# Side-chain preferences at the interface between an antibody Fv and a DUF5615 protein

A leucine at the end of a helix marks the place where both chains of this antibody Fv meet their target, a bacterial DUF5615 domain-containing protein. Around it lies a largely helical surface that mixes nonpolar side chains with charged ones, most of them acidic. All structures and outcomes described here come from a structural model and are plausible predictions that have not been tested by experiment.

Target sequence: MKLLLDQGLPRSTAILLRELGIDTIHIGEIGLSEAEDTEIIKMAREEGRVVVTLDADFHTLLALDEATFPSVIRIRIERLRAPALTELLLKVIDECEEELQQGAAVTIEPSRIRIRRLPLLPDV

Starting design: VH: QVQLQESGPGLVKPSQTLSLTCSFSGFDEELDDLWFGWIRQPSGKGLEWLAHIDEDDDTYYNPSLKSRLTISKDTSKNQVSLKITSVTAADTAVYFCARDITSPSLGPSWGQGTLVTVSS VL: DIQMTQSTSSLSASVGDRVTITCRASQSIDNRLNWYQQKPGKAVKLLIYWRNRLHSGVPSRFSGSGSGTDYTLTISSLQQEDFATYFCQQGYSTPVTFGQGTKLEIK

Predicted starting complex, target first:
Amino acid sequence: MKLLLDQGLPRSTAILLRELGIDTIHIGEIGLSEAEDTEIIKMAREEGRVVVTLDADFHTLLALDEATFPSVIRIRIERLRAPALTELLLKVIDECEEELQQGAAVTIEPSRIRIRRLPLLPDV
Amino acid sequence: QVQLQESGPGLVKPSQTLSLTCSFSGFDEELDDLWFGWIRQPSGKGLEWLAHIDEDDDTYYNPSLKSRLTISKDTSKNQVSLKITSVTAADTAVYFCARDITSPSLGPSWGQGTLVTVSS
Amino acid sequence: DIQMTQSTSSLSASVGDRVTITCRASQSIDNRLNWYQQKPGKAVKLLIYWRNRLHSGVPSRFSGSGSGTDYTLTISSLQQEDFATYFCQQGYSTPVTFGQGTKLEIK
């Protein structure tokens, strides 16, 4: 599994995950800190990376395009330092790896993990 | 490549303070959230966690030893230190430093260890 | 405090054998179980983290499993270089605790 950490997440989390052998890059490490969300989505799709973000906009963009990839993990827990975020991502991978590999939008809240398979479709 | 190297006195007399230093290198220079721990192993025995120091310099100690232990970190020297006061023969062990990655502990990198003998 | 128990302190096996080493926690540790290998005169090596994830450079004959309180390390076909002491360690809470170790010896 390959990860892409969006702007606003600790850059050192990518370093910690790579020490564990998980292919992870932070958007700032590749000079894309100011890239538009659509550019980030395109790059993640091309490289087979799961996007990790604090931002709701990735879910919206995936829904508008009815996209099946990339998978997105949205973190809704505030003030995570790199070691705590690393542990959280290890938990999410352990619980959701199959879904993330098949295309999923995962939302992480303080008390629960919510999983929706892509594409994101409006409720009827 | 993360590199860790312990340094210690080798021999310490009972009732003295044991001082250990761990030098670390090979970290990405942007990584300032450095988290380290100390573990010891008496000859022929298991591993005993002693202490760790987190990215905010908050310290955590094994409760069975806590009044005798002090861990500190000096990032300007790339060093982590451990002091153990009032040592006895029971403190004779190989002492390891380790890099921790997650809270409270996941240690992918350990030093080679340094033997400390407490003898009169 | 979470006690980690490896019920077998020593295990004899032959090259090519399948070996299983067990570890039990005194309470659920939510899969935060790590396995380490220690050889005399060598640095301690992380083998498995988060119950079943193989650390970089560790041979695929090593695997981990378990959940809750019960965890296992398996070596599918034992090699000469695998004779060592194996420790489990919980990464769930402080104080950090290790199993007593299982020494794997040549039969």

Numbering runs sequentially along each chain and follows no antibody scheme. Binder residues are marked VH or VL. Each step is compared with the current lead, the best design up to that point.

## Charged contacts in the CDR2 loops

Step 1 changes VH aspartate 56 to asparagine and VL arginine 51 to glutamine. Both original residues form salt bridges, the aspartate from CDR-H2 to target Arg81 and the arginine from CDR-L2 to target Asp94. The pair is computed to be strongly unfavorable. The variant cannot be placed reliably on the target, so its contacts are unknown. Neutral amides probably substitute poorly for these charges, although this step cannot divide the cost between the edits.

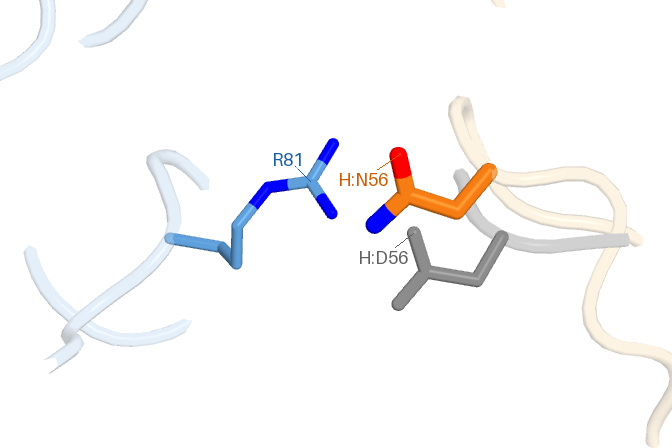
VH aspartate 56 to asparagine beside target Arg81, with the variant laid onto the earlier pose, the old side chain in gray, the new one in orange and the target residue in blue. In every panel, a dashed line is a polar contact in that particular model; the description keeps to bonds found in a majority of the models.

Step 2 combines VH tryptophan 35 to methionine with VH aspartate 56 to arginine. The CDR-H1 tryptophan rests against target Pro83, while the aspartate pairs with target Arg81. The calculation strongly disfavors this variant and gives no dependable bound arrangement. Two facing arginines would be expected to repel, and methionine lacks the flat ring that suits a proline surface, so either edit could contribute. The starting design remains the current lead.

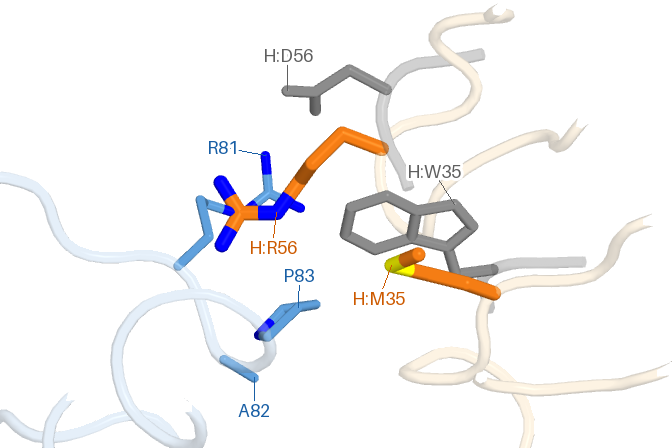
VH aspartate 56 to arginine and VH tryptophan 35 to methionine, laid onto the earlier pose beside target Arg81, Ala82 and Pro83.

## CDR-H1 and the helix bearing target Ile15

Step 3 changes VH glutamate 30 to tyrosine, at a CDR-H1 position that forms a salt bridge with target Arg11. The edit is computed to be favorable and enters the current lead. The tyrosine lies against target Ser12 and Ile15, contacts that neighboring VH Leu31 gives up. A broad, uncharged ring covering this helix face appears to be worth more than the charge pair it replaces.

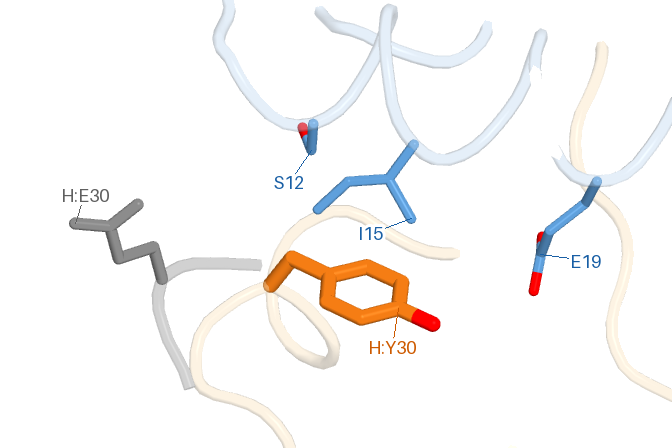
VH glutamate 30 to tyrosine near target Ser12, Ile15 and Glu19, with the old binder laid onto the new pose.

In step 4, VH tyrosine 30 to serine accompanies VH leucine 106 to tyrosine. The existing tyrosine covers target Ser12 and Ile15, and the CDR-H3 leucine touches target Leu20, the leucine that both chains meet. Together the edits are heavily disfavored by the calculation, and no trustworthy complex emerges. Serine may be too small to cover the helix, or a ring may crowd target Leu20, but the two explanations cannot be separated.

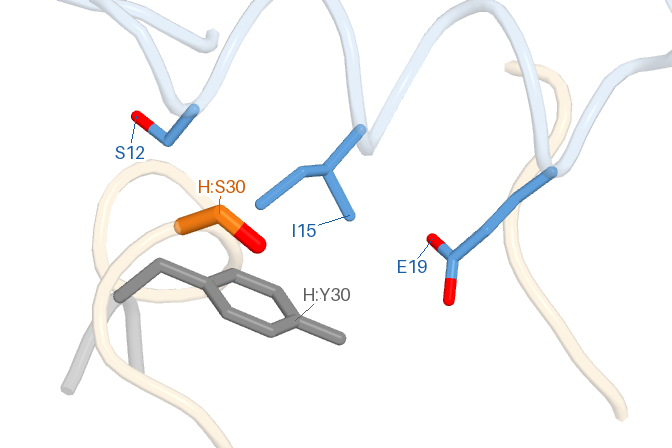
VH tyrosine 30 to serine, laid onto the earlier pose near target Ser12, Ile15 and Glu19.

Step 5 pairs VH tyrosine 30 to aspartate with VH aspartate 56 to glutamate, altering the ring against target Ser12 and Ile15 and the partner of target Arg81. This combination is computed to be highly unfavorable, so the current lead keeps both residues. With the variant's placement uncertain, only chemistry suggests a cause. Aspartate offers little nonpolar surface and brings negative charge near target Glu19, while the longer glutamate could misalign the salt bridge.

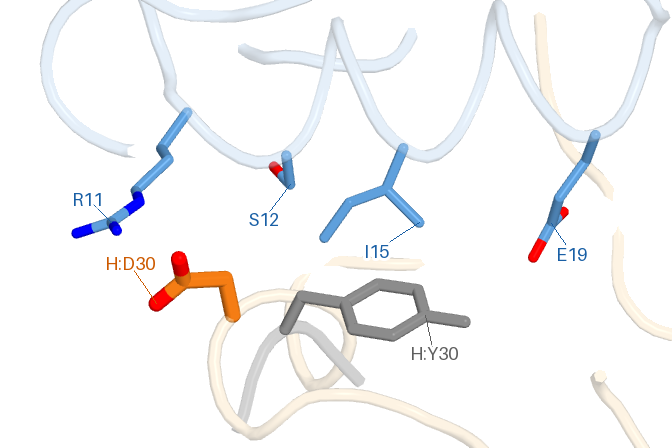
VH tyrosine 30 to aspartate, shown with target Arg11, Ser12, Ile15 and Glu19.

## The VL loops around target Asp94

Step 6 changes VL tryptophan 50 to lysine. This CDR-L2 ring lies across target Glu87, Leu90, Lys91 and Asp94, and also forms a hydrogen bond to that aspartate. The edit is strongly disfavored by the calculation, which finds no convincing way to seat the variant. Although a positive charge might seem suited to an acidic helix, a slender, flexible lysine probably cannot replace the broad indole surface, and it may be repelled by target Lys91.

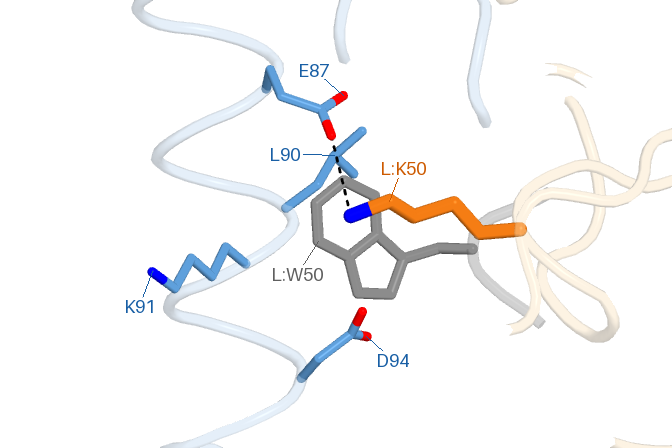
VL tryptophan 50 to lysine among target Glu87, Leu90, Lys91 and Asp94.

Step 7 changes VL asparagine 31 to aspartate in CDR-L1, where the amide forms a hydrogen bond to target Asp94. The result is computed to be very unfavorable, and the bound geometry is left unresolved. Because the two side chains are nearly identical in shape, the likely cause is that a hydrogen bond donor becomes a negative charge facing another carboxylate.

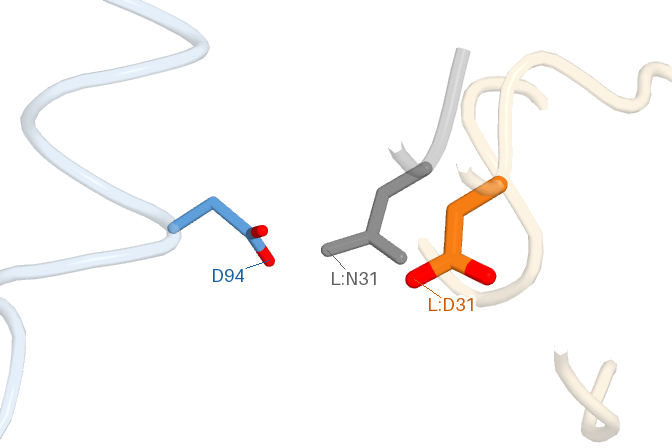
VL asparagine 31 to aspartate opposite target Asp94.

Step 8 makes the edit of VL arginine 51 to glutamine alone, at the position that forms a salt bridge with target Asp94. The calculation disfavors it by a wide margin, leaving the current lead unchanged. No reliable contacts can be read from the variant, but glutamine presumably lacks the charge and reach that this pairing needs. This edit could therefore have been enough to cause the loss in step 1.

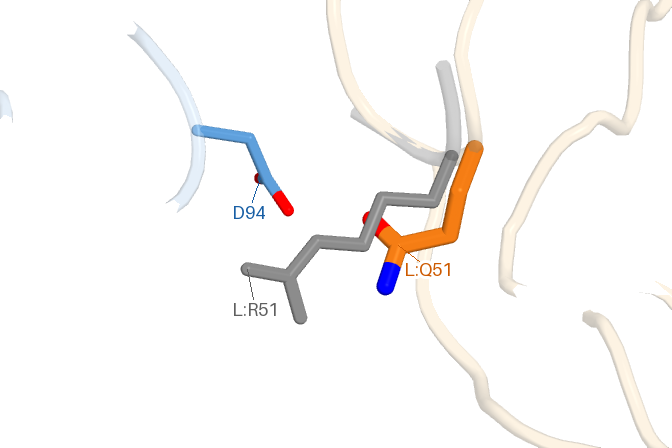
VL arginine 51 to glutamine beside target Asp94.

## Polar positions across both chains

Step 9 changes VH glutamate 29 to aspartate, shortening a CDR-H1 side chain that has no persistent contact with the target. The calculation favors the edit, and it is carried forward alongside VH Tyr30. The aspartate makes no lasting contact either, so the interface does not explain the gain. An effect on the shape of the loop is one possibility.

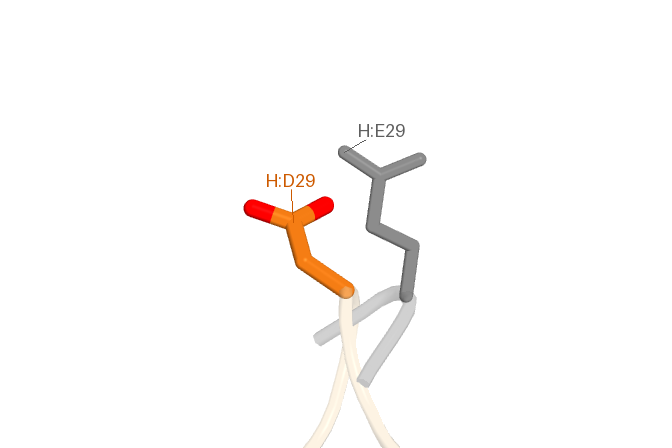
VH glutamate 29 to aspartate, with no target residue near enough to be drawn.

Step 10 takes VH aspartate 56 to asparagine on its own, at the salt bridge with target Arg81. It is computed to be unfavorable and is not retained. The asparagine still reaches the arginine, now through a hydrogen bond. Nearby, VH Glu55 gains a backbone hydrogen bond to the same arginine, and VH Asp33 trades packing against target Ser12 for target Ala82. These neutral contacts apparently do not make up for the charge pair.

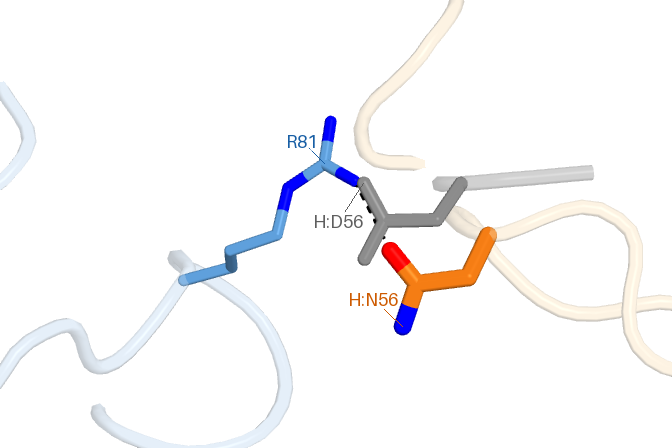
VH aspartate 56 to asparagine next to target Arg81.

Step 11 changes VL asparagine 31 to arginine, again replacing the amide that bonds to target Asp94. This variant is disfavored by the calculation, and the asparagine stays. The arginine forms salt bridges with target Asp94 and Glu95, but VL Trp50 loses its hydrogen bond to target Asp94 and its packing against target Glu87. The longer side chain may gain its charge pairs at the expense of a more valuable neighbor.

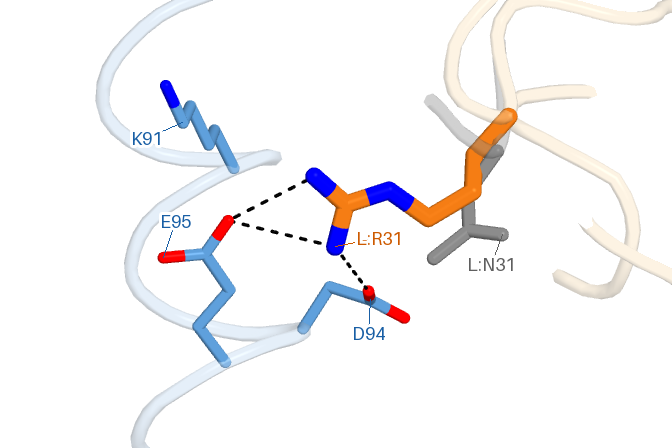
VL asparagine 31 to arginine, shown with target Lys91, Asp94 and Glu95.

## CDR-H3 and CDR-H1 near target Glu19

Step 12 changes VH arginine 99 to threonine, at the CDR-H3 position that forms a salt bridge with target Glu19. The edit is computed to be severely unfavorable, and the model cannot position the variant with confidence. A short, neutral threonine is unlikely either to reach the glutamate or to offset its charge.

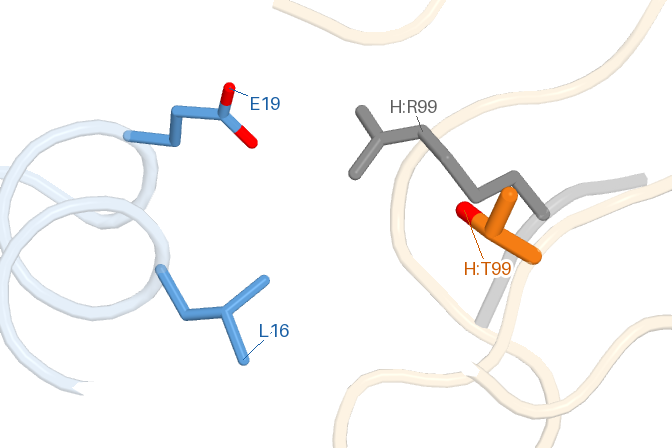
VH arginine 99 to threonine near target Leu16 and Glu19.

Step 13 joins VH tryptophan 35 to glutamine with VH isoleucine 101 to valine. The tryptophan contacts target Pro83, and the CDR-H3 isoleucine sits against target Leu16 and Leu20. Favored by the calculation, this variant becomes the current lead. The glutamine only grazes the proline, which VH Asp33 now contacts, while the valine keeps both leucines and adds target Glu19. VH Tyr30 shifts from target Ser12 to Leu16 and gains a hydrogen bond to target Glu19. Smaller side chains may let the loops settle more snugly, though neither edit can be credited alone.

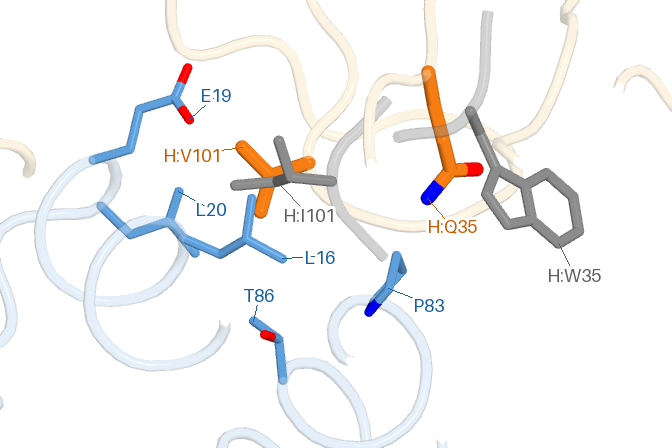
VH isoleucine 101 to valine and VH tryptophan 35 to glutamine, with target Leu16, Glu19, Leu20, Pro83 and Thr86.

Step 14 changes VH tyrosine 30 to tryptophan. The tyrosine at this stage covers target Ile15 and Leu16 and forms a hydrogen bond to target Glu19. The edit is computed to be roughly neutral, and the current lead stands. The tryptophan leans against target Arg11 instead, while VH Leu31 returns to target Ile15. The two arrangements seem to be of similar value.

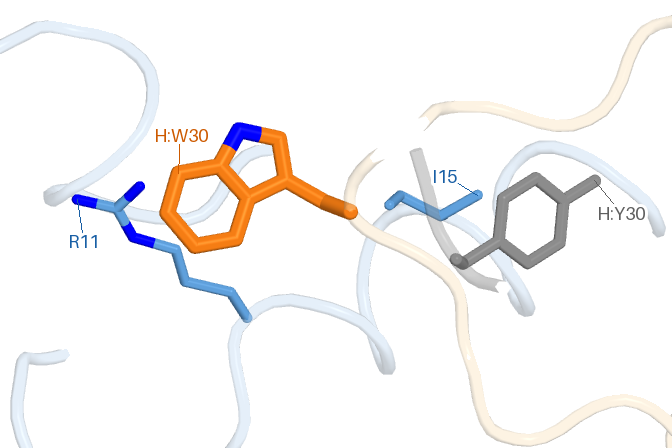
VH tyrosine 30 to tryptophan near target Arg11 and Ile15, with the old binder laid onto the new pose.

## The interface as a whole

The best design is that of step 13, which carries VH Asp29, Tyr30, Gln35 and Val101 with an unchanged VL. The calculation strongly favors it over the starting design and predicts its interface with confidence.

Final design: VH: QVQLQESGPGLVKPSQTLSLTCSFSGFDDYLDDLQFGWIRQPSGKGLEWLAHIDEDDDTYYNPSLKSRLTISKDTSKNQVSLKITSVTAADTAVYFCARDVTSPSLGPSWGQGTLVTVSS VL: DIQMTQSTSSLSASVGDRVTITCRASQSIDNRLNWYQQKPGKAVKLLIYWRNRLHSGVPSRFSGSGSGTDYTLTISSLQQEDFATYFCQQGYSTPVTFGQGTKLEIK

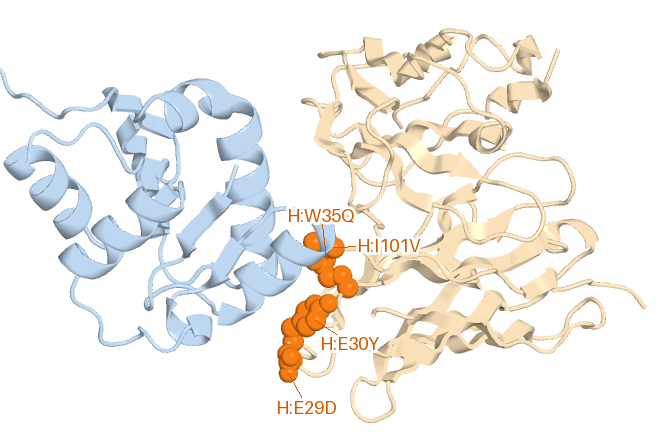
The whole final complex, with the target in pale blue, the binder in pale orange and side chains that differ from the start as orange spheres.

The predictions favor a binder that answers the target's charges, with VL Arg51 against target Asp94, VH Arg99 against target Glu19 and VH Asp56 against target Arg81. Neutralizing any of these is unfavorable, most severely for the arginines. Around target Asp94, they also favor the broad ring of VL Trp50 and a small, neutral hydrogen bond donor at VL position 31.

On the helix running from target Ser12 to Leu20, the preference is for an aromatic ring at VH position 30, with aliphatic side chains at VH positions 101 and 106. The evidence for those two CDR-H3 positions, as for glutamine at VH position 35, comes only from paired edits. Aspartate is preferred to glutamate at VH position 29, for no evident contact reason. The calculations argue against lysine in place of VL Trp50, an acid at VH position 30 or VL position 31, and added salt bridges that displace a neighbor's contacts.